Student: The starting design is an antibody Fv, numbered sequentially along each chain: VH: EVQLVESGGGLVQPGGSLRLSCAASGFTFSDYQMNWVRQAPGKGLEWVGEIKTKRKGGTTHYAESVKGRFTISRDDSKNSLYLQMNSLKTEDTAVYYCARLGNIFRLGGGYTDRFDPWGQGTTVTVSS VL: DIVMTQTPLSLSVTPGQPASISCKSSQSLSYRKGPRWLNWVLQKPGQSPQRLIYEGLFRDSGVPDRFSGSGSGTDFTLKISRVEAEDVGVYYCMQDLGPRTFGQGTKLEIK

Its target is a Moraxella HEAT repeat domain-containing protein: MSMPSISEQIISLCQNPNTALQAIHLLIANNGASESAFRAVYDRVMVDNDVDGAYYLANFAQKVDDLPFEVLPLVRLVMASNDELMKQALLDKMPDEARANLDTLLANDAQKDLNF

A model of the two together, with the target as the first chain:
């Protein structure tokens, strides 16, 4: 059996919520992870409503081109939480224009779900 | 291209005054707080102060070593940051950098704000 | 002010060998498993400082993956897995939880 690539290791770790954080750390620590590894981490975070994972992935994703997912749902997951310090930590990293538009962007995104 | 360019450094006597400028380009200057950082010859980096965005009241904060003597201001219409230095002392001798030092997240992900810019520095020498 | 203490203050490394720099803060710079208010900055000889790592963990764009950040609470580490000649310079940790403060710097040299 050949040794799994970093991307294969990340995907494997995403099969179990107990190892999801380890998958996120591998994704962050390594350049050039595959599109499918990014997708696997995103899917695990969203299925688990993982606020810590959503914060990590949203912050990291701003440095990556051609993402296979939208960042706004990750931000919505953090902002919908009861964790005021986590929300403020994310908001403090935003340019004023993005912060000023956030409520509108989140409302429009949630409305798309309701109209189906 | 994101750039910060300082100017206004020079030689000044103790007790004198000097005004530094920092011209910003390549990003929406008014969206970001700005910082001044200095480096005395052969020494490490020392934060001088910050100025928040207009939306946050344009509030300034200073290192204790310069409080009361230095004033930071900004002009968003000119994409410019300023440092007014009064009552200069020999220990204020340093290279002065302007830097963003923060705000790296943008909704939608991707390419924006990939770097946290610093200027090239401008040298201030306070000597008799 | 939050005090940042770096060790070592000077480091001499044979090319190709690893390097490790420690930064300790006077108060916690992390929250849960998420936010970390710790950055690493490199100043190469004759150049302006440049950020390498933000949020304790994340490389800025263009930073090689031989650089890695780790840590939480009051203890943070920058590692270089294989030092190259271009890595020489002074490395600073910087916190941005409050008014920014820097560590004393760690000078990296090639021996």
């Amino acid at each position: 059996m050949s040794m799994p690539s970093i991307s294969e290791q990340i995907i494997s770790l995403c099969q179990n919520p107990n190892t999801a954080l380890q998958a996120i750390h591998l994704l962050i620590a390594n350049n050039g992870a595959s599109e499918s590894a990014f997708r696997a981490v995103y899917d695990r975070v969203m299925v688990d409503n993982d606020v810590d994972g959503a914060y990590y992935l949203a912050n990291f994703a701003q440095k990556v081109d051609d993402l296979p997912f939208e960042v706004l749902p990750l931000v919505r997951l953090v902002m919908a939480s009861n964790d005021e310090l986590m929300k403020q930590a994310l908001l403090d990293k935003m340019p004023d224009e993005a912060r000023a538009n956030l409520d509108t962007l989140l409302a429009n995104d949630a409305q798309k779900d309701l109209n189906f | 291209e994101v750039q910060l360019v300082e100017s206004g450094g020079g030689l000044v006597q103790p007790g004198g005054s000097l005004r530094l400028s920092c011209a910003a380009s390549g990003f929406t200057f008014s969206d970001y707080q700005m910082n001044w950082v200095r480096q005395a010859p052969g020494k490490g980096l020392e934060w001088v102060g910050e100025i928040k965005t207009k939306r946050k009241g344009g509030t300034t904060h200073y290192a204790e070593s310069v409080k009361g003597r230095f004033t930071i201001s900004r002009d968003d219409s000119k994409n410019s940051l300023y440092l007014q230095m009064n009552s200069l002392k020999t220990e204020d001798t340093a290279v002065y950098y302007c830097a963003r030092l923060g705000n790296i997240f943008r909704l939608g992900g991707g390419y924006t704000d990939r770097f946290d810019p610093w200027g090239q520095g401008t040298t201030v020498t306070v000597s008799s | 002010d939050i005090v940042m203490t770096q060790t070592p203050l000077s480091l001499s490394v044979t090319p190709g060998q690893p390097a490790s720099i420690s930064c300790k803060s006077s108060q916690s710079l992390s929250y849960r498993k998420g936010p970390r208010w710790l950055n690493w900055v490199l100043q190469k000889p004759g150049q302006s400082p440049q950020r390498l790592i933000y949020e304790g963990l994340f490389r800025d764009s263009g930073v090689p993956d031989r650089f890695s950040g780790s840590g939480s609470g009051t203890d943070f580490t920058l590692k270089i897995s294989r030092v190259e000649a271009e890595d020489v310079g002074v490395y600073y940790c910087m916190q941005d939880l409050g008014p920014r403060t820097f560590g004393q710097g760690t000078k990296l040299e090639i021996k």

How does the antibody sit?

Tutor: Heavy F105 and L107, in CDR-H3, lie against a hydrophobic patch around target V75 and M94, while heavy D31 meets target P95 and D96. Light CDR-L1 reaches the acidic target D52 and D83, and light F58 rests against target I28, Y56, N59 and F60. All structures and outcomes here are computed predictions, not measurements.

Student: Does heavy F105I+Y111K make a better or a worse binder?

Tutor: A better one, as predicted, and it becomes the current lead. The smaller heavy I105 touches less of the patch but keeps target M94 and the backbone hydrogen bond to target K93. Heavy K111 only grazes target D65, though their charges are complementary. Neither swap can be credited alone.

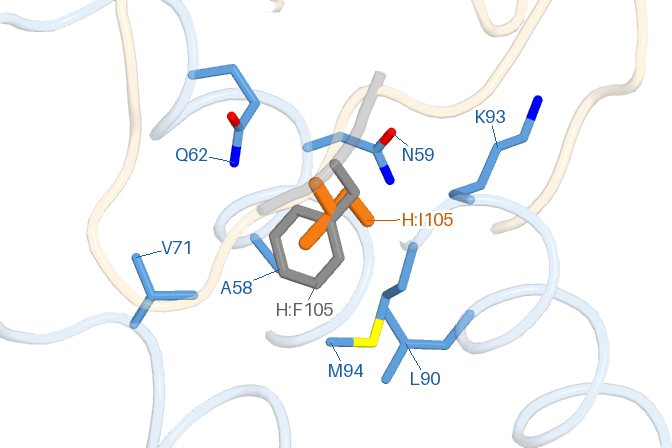
Heavy F105I near target K93 and M94, with the old side chain gray, the new orange and target residues blue. In every panel, a dashed line is a polar contact in that particular model; some don't hold up in repeat predictions, and the text doesn't count them.

Student: Does heavy D31K+K111H improve or worsen binding?

Tutor: It is predicted to worsen it. Heavy K31 turns a like-charge encounter with target E97 into a salt bridge, but gives up hydrogen bonds to the backbone of target D96 and E97, which may matter more. Heavy H111 makes no lasting contact.

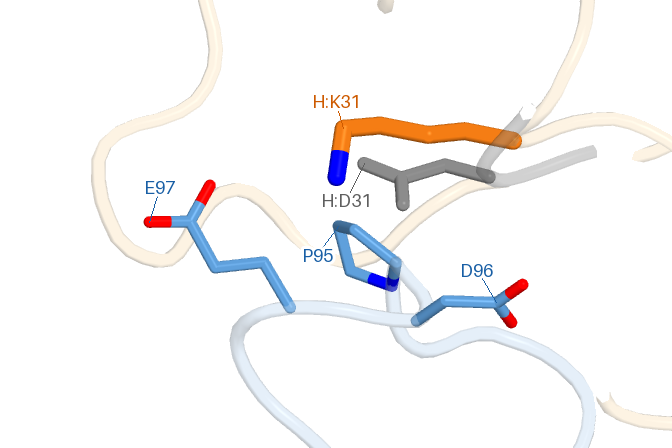
Heavy D31K beside target P95, D96 and E97.

Student: Is light Y31W+K33N an upgrade over the current lead?

Tutor: No, it's a large predicted downgrade. In the lead, light Y31 hydrogen-bonds to target D83 and lies against target L85 and M86, while the light K33 backbone bonds to target D52 and Y56. The mutant cannot be placed reliably, so its contacts offer no explanation.

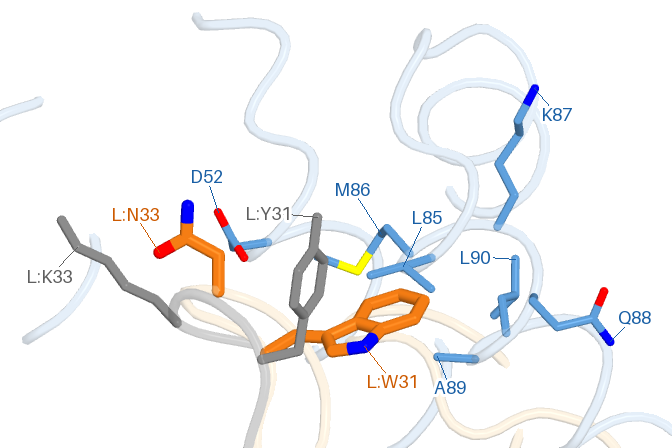
Light Y31W+K33N overlaid on the earlier pose, near target D52, L85 and M86.

Student: Is the binder better or worse with heavy R114Y + light R36M?

Tutor: Worse, in the prediction. Heavy R114 forms a salt bridge with target D65, and light R36 hydrogen-bonds to target Y56. Their uncharged replacements keep neither link, and either loss could be responsible.

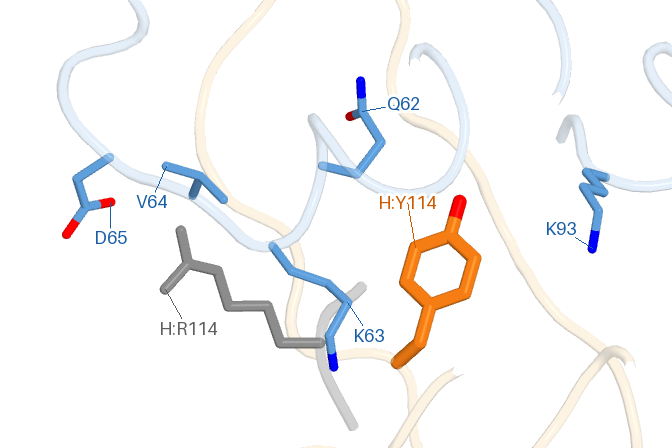
Heavy R114Y near target Q62, K63 and D65.

Student: Does heavy I105E + light P35F help or hurt binding?

Tutor: It is expected to hurt greatly, and no reliable pose emerges. Glutamate would bring charge to the hydrophobic patch, while phenylalanine might crowd the spot where light P35 fits against target Y55, M86 and A89. Both explanations are conjecture.

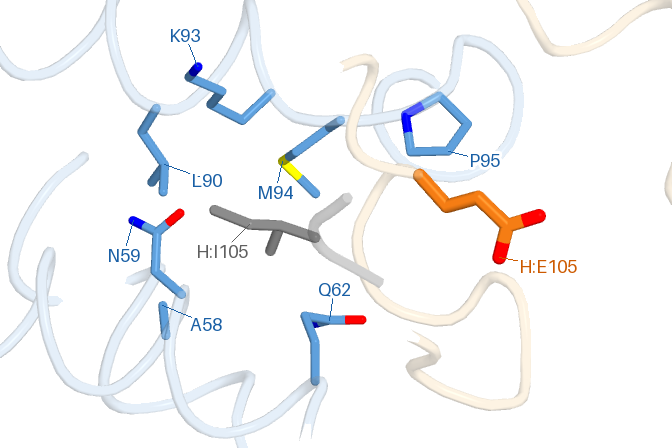
Heavy I105E overlaid on the earlier pose, near target L90, K93 and M94.

Student: Would heavy L107V + light F58A be an upgrade?

Tutor: No, a predicted downgrade. The pose shifts: heavy V107 meets target E35 and F38 instead of target L72, V75, M94 and L102, and light A58 loses the ring's packing around target Y56 and F60. The larger hydrophobic side chains probably help seat the antibody.

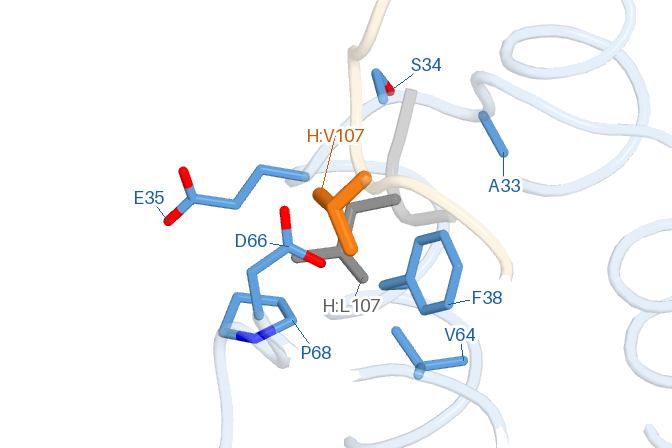
Heavy L107V near target E35 and F38, with the old binder overlaid on the new pose.

Student: Does heavy N103Y + light Y31K give a better or a worse binder?

Tutor: A far worse one, as modelled. Heavy Y103 trades hydrogen bonds to the backbone of target D92 and M94 for one to target N59. Light K31 keeps only target L85, forming no salt bridge with target D83 despite its charge.

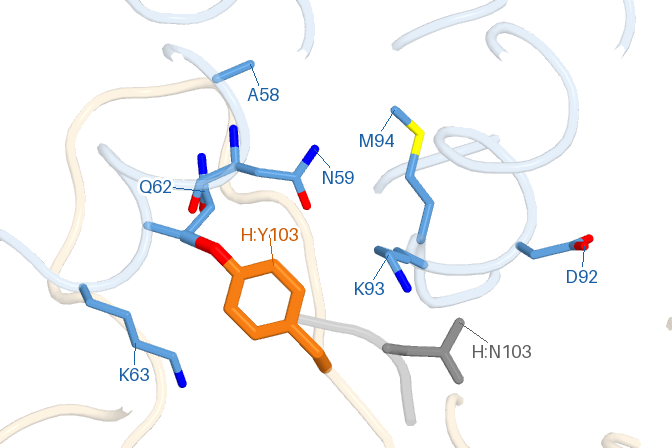
Heavy N103Y among target N59, D92, K93 and M94.

Student: Can you tell me whether heavy G109E + light Y54I improves or worsens binding?

Tutor: It sharply worsens predicted binding. Light I54, in the framework, still touches target K63 but lacks tyrosine's hydrogen bond to the target N59 backbone. Heavy E109 finds no steady partner, and replacing glycine may restrict CDR-H3.

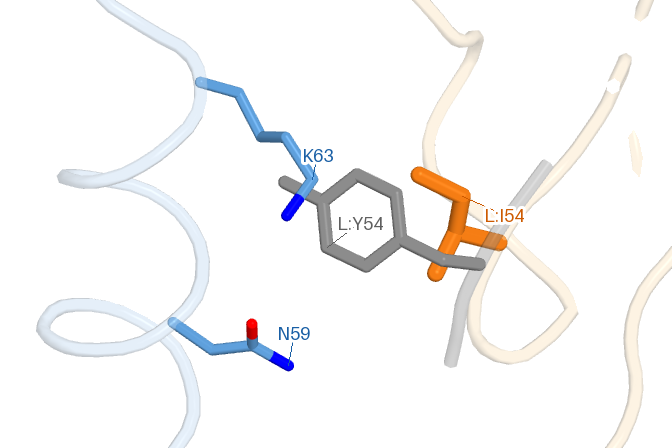
Light Y54I beside target N59 and K63.

Student: Is heavy R114G + light G34L a step up?

Tutor: No, a large computed step down. Heavy G114 loses the salt bridge to target D65. Light L34 gains packing against target D52 and Y56 but loses glycine's backbone hydrogen bond to the former, so added bulk apparently does not compensate.

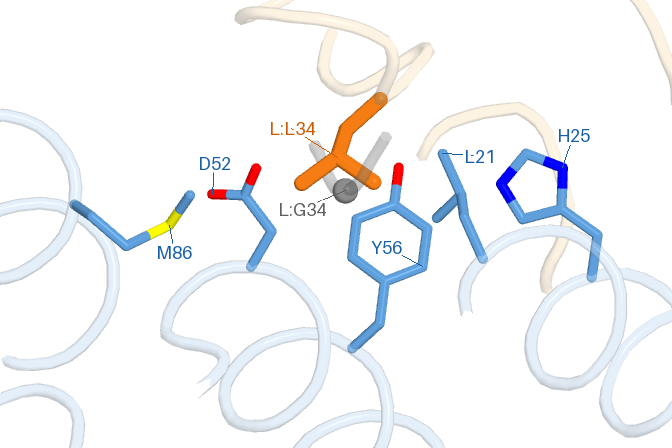
Light G34L near target D52 and Y56, with the old binder overlaid on the new pose.

Student: Does light Y54H+D60F leave the binder better or worse?

Tutor: Neither; it is predicted to stay comparable, and the lead stands. Light H54 hydrogen-bonds to target K63 instead of target N59, while light F60 replaces a salt bridge to that lysine with packing. Gains and losses may cancel.

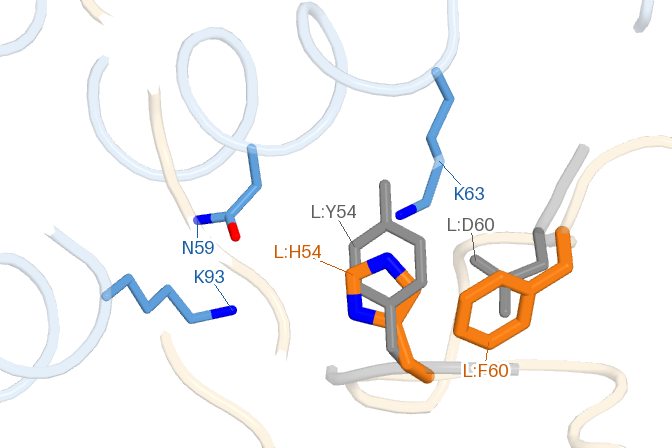
Light Y54H+D60F near target N59, K63 and K93.

Student: Does heavy I104E + light Y31H strengthen or weaken binding?

Tutor: It is predicted to weaken it greatly. Light H31 preserves tyrosine's contacts, whereas heavy E104 loses a backbone hydrogen bond to target K93, and heavy D31 loses its bonds to target D96 and E97. That casts suspicion on the glutamate without isolating it.

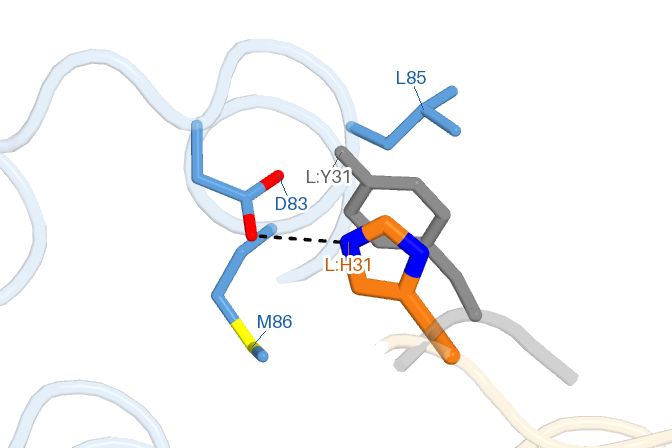
Light Y31H beside target D83, L85 and M86.

Student: Is heavy K56D+R106S an upgrade over the current lead?

Tutor: Yes, a predicted upgrade, and it takes over as lead. In CDR-H2, heavy K56 faces the like-charged target R99; aspartate makes a salt bridge there, despite lying near target D96. Heavy S106 gives up a backbone bond to target Q62 and packing against target P95. The charge reversal plausibly helps, but the swaps come together.

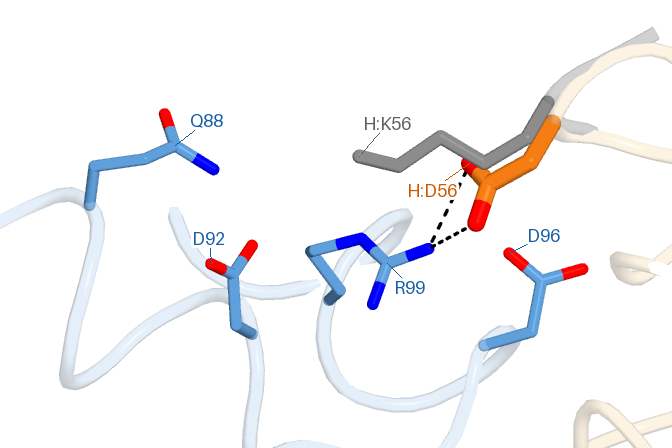
Heavy K56D near target D96 and R99.

Student: Does heavy Q33W + light K33R make this binder better or worse?

Tutor: Worse, by prediction. Light R33 gains a salt bridge to target D52 but loses the backbone bond to it. Heavy W33 merely brushes target R99, where glutamine has no steady contact. These contacts don't clearly explain the decline.

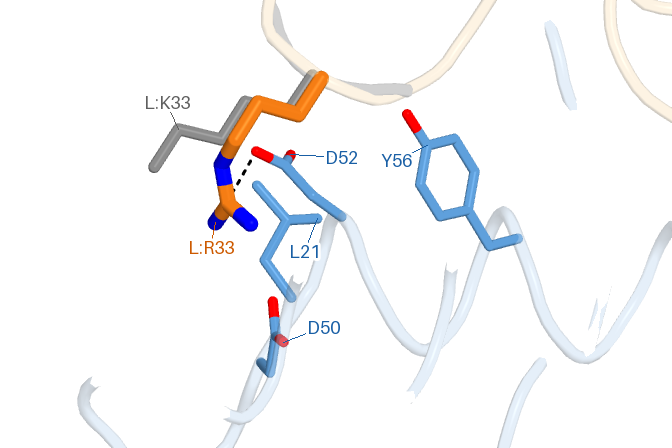
Light K33R near target L21, D52 and Y56.

Student: Does light K33R+G34L improve or worsen binding?

Tutor: It greatly worsens modelled binding. Both positions lose their backbone hydrogen bonds to target D52, although the leucine lies against target L21, D52 and Y56. Both mutants carrying light G34L fare badly, suggesting that glycine lets this loop approach closely.

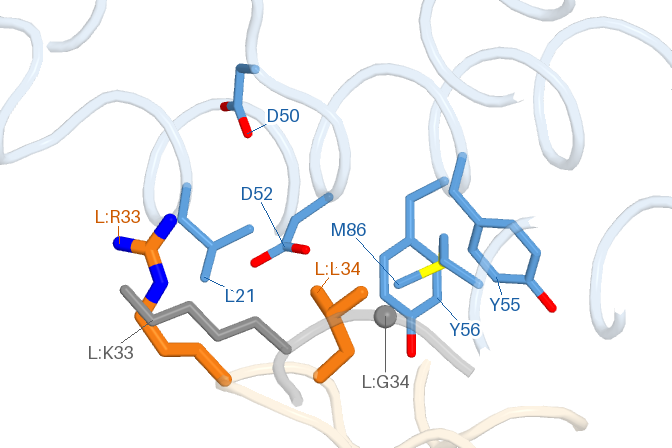
Light K33R+G34L among target L21, D52 and Y56.

Student: Would light Y31R+R36H be an upgrade?

Tutor: No, a steep predicted downgrade. Light H36 still hydrogen-bonds to target Y56, but light R31 loses target D83 and M86, as lysine does there. A flexible cation seems a poor substitute for a ring on this partly hydrophobic surface.

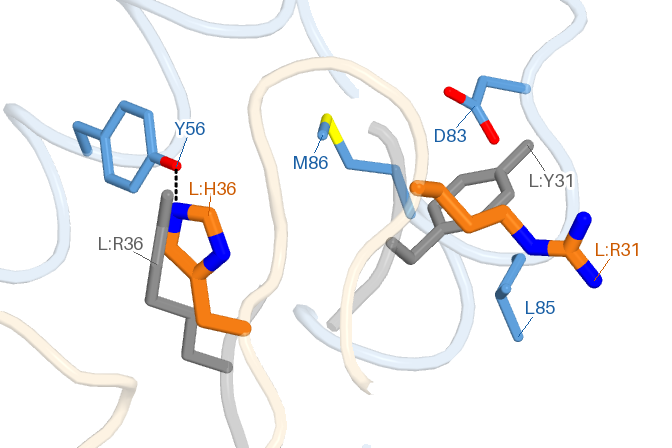
Light Y31R+R36H near target Y56, D83, L85 and M86.

Student: Is the binder better or worse with heavy G57D + light K33R?

Tutor: Neither; predicted binding is comparable, so the lead stays. Heavy position 57 has no steady contact either way. Light R33 exchanges a backbone bond to target D52 for salt bridges with target D50 and D52. It looks tolerable, hinting that its earlier partners caused those declines.

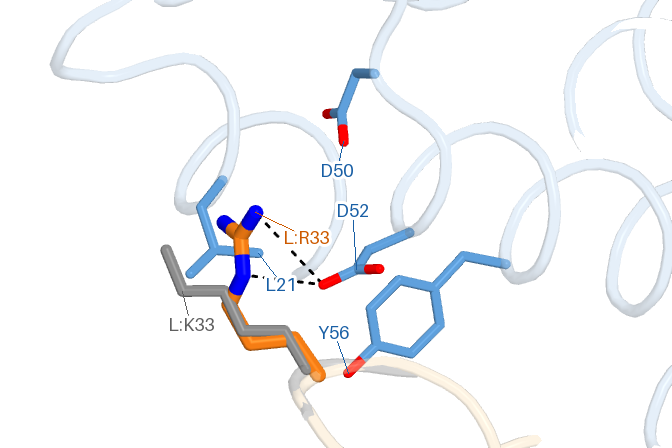
Light K33R near target D50, D52 and Y56.

Student: Does heavy S30N+R114T help or hurt binding?

Tutor: It is expected to hurt. Heavy N30 loses only a glancing touch on target D96, but heavy T114 loses the salt bridge to target D65 and packing against target Q62 and K63. The arginine is the likelier loss.

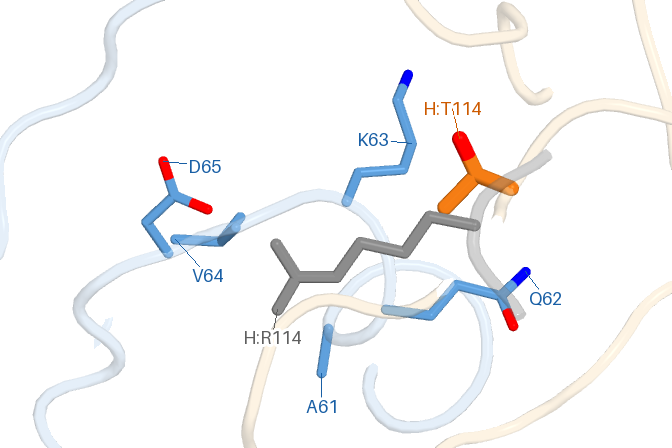
Heavy R114T beside target Q62, K63 and D65.

Student: Which design is best overall?

Tutor: The one carrying heavy K56D+F105I+R106S+Y111K. It is predicted to bind far better than the start, with moderate confidence in its interface: VH: EVQLVESGGGLVQPGGSLRLSCAASGFTFSDYQMNWVRQAPGKGLEWVGEIKTKRDGGTTHYAESVKGRFTISRDDSKNSLYLQMNSLKTEDTAVYYCARLGNIISLGGGKTDRFDPWGQGTTVTVSS VL: DIVMTQTPLSLSVTPGQPASISCKSSQSLSYRKGPRWLNWVLQKPGQSPQRLIYEGLFRDSGVPDRFSGSGSGTDFTLKISRVEAEDVGVYYCMQDLGPRTFGQGTKLEIK

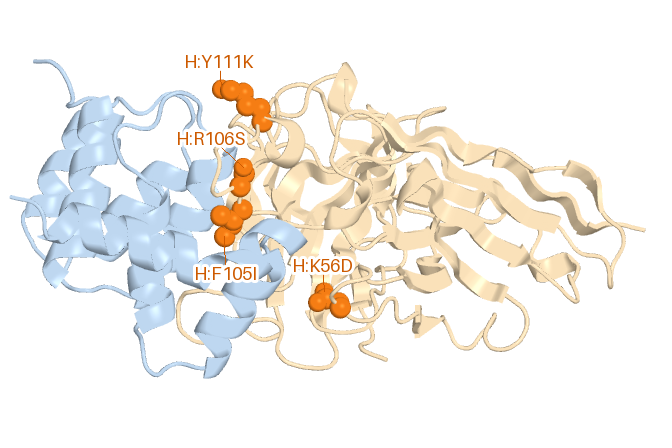
The final complex, with the target pale blue, the binder pale orange and the changed side chains as orange spheres.

Student: What does this target want from a binder?

Tutor: The predictions favor hydrophobic side chains at heavy 105 and 107, here isoleucine and leucine, against target L72, L90 and M94. Around that patch they favor matched charges: aspartate at heavy 56 for target R99, and arginine at heavy 114 for target D65. On the light chain they favor tyrosine at 31, glycine at 34, proline at 35, a hydrogen-bonding ring at 54 and phenylalanine at 58.

Since the swaps come in pairs, these preferences are inferences. The predictions discourage acids at heavy 104 and 105, flexible cations at light 31, bulk at light 34 and 35, and shrinking heavy 107 and light 58 together. They also favor preserving the backbone hydrogen bonds to target D52, K93 and D96, since an added salt bridge brings no gain in the mutants that sacrifice one of them.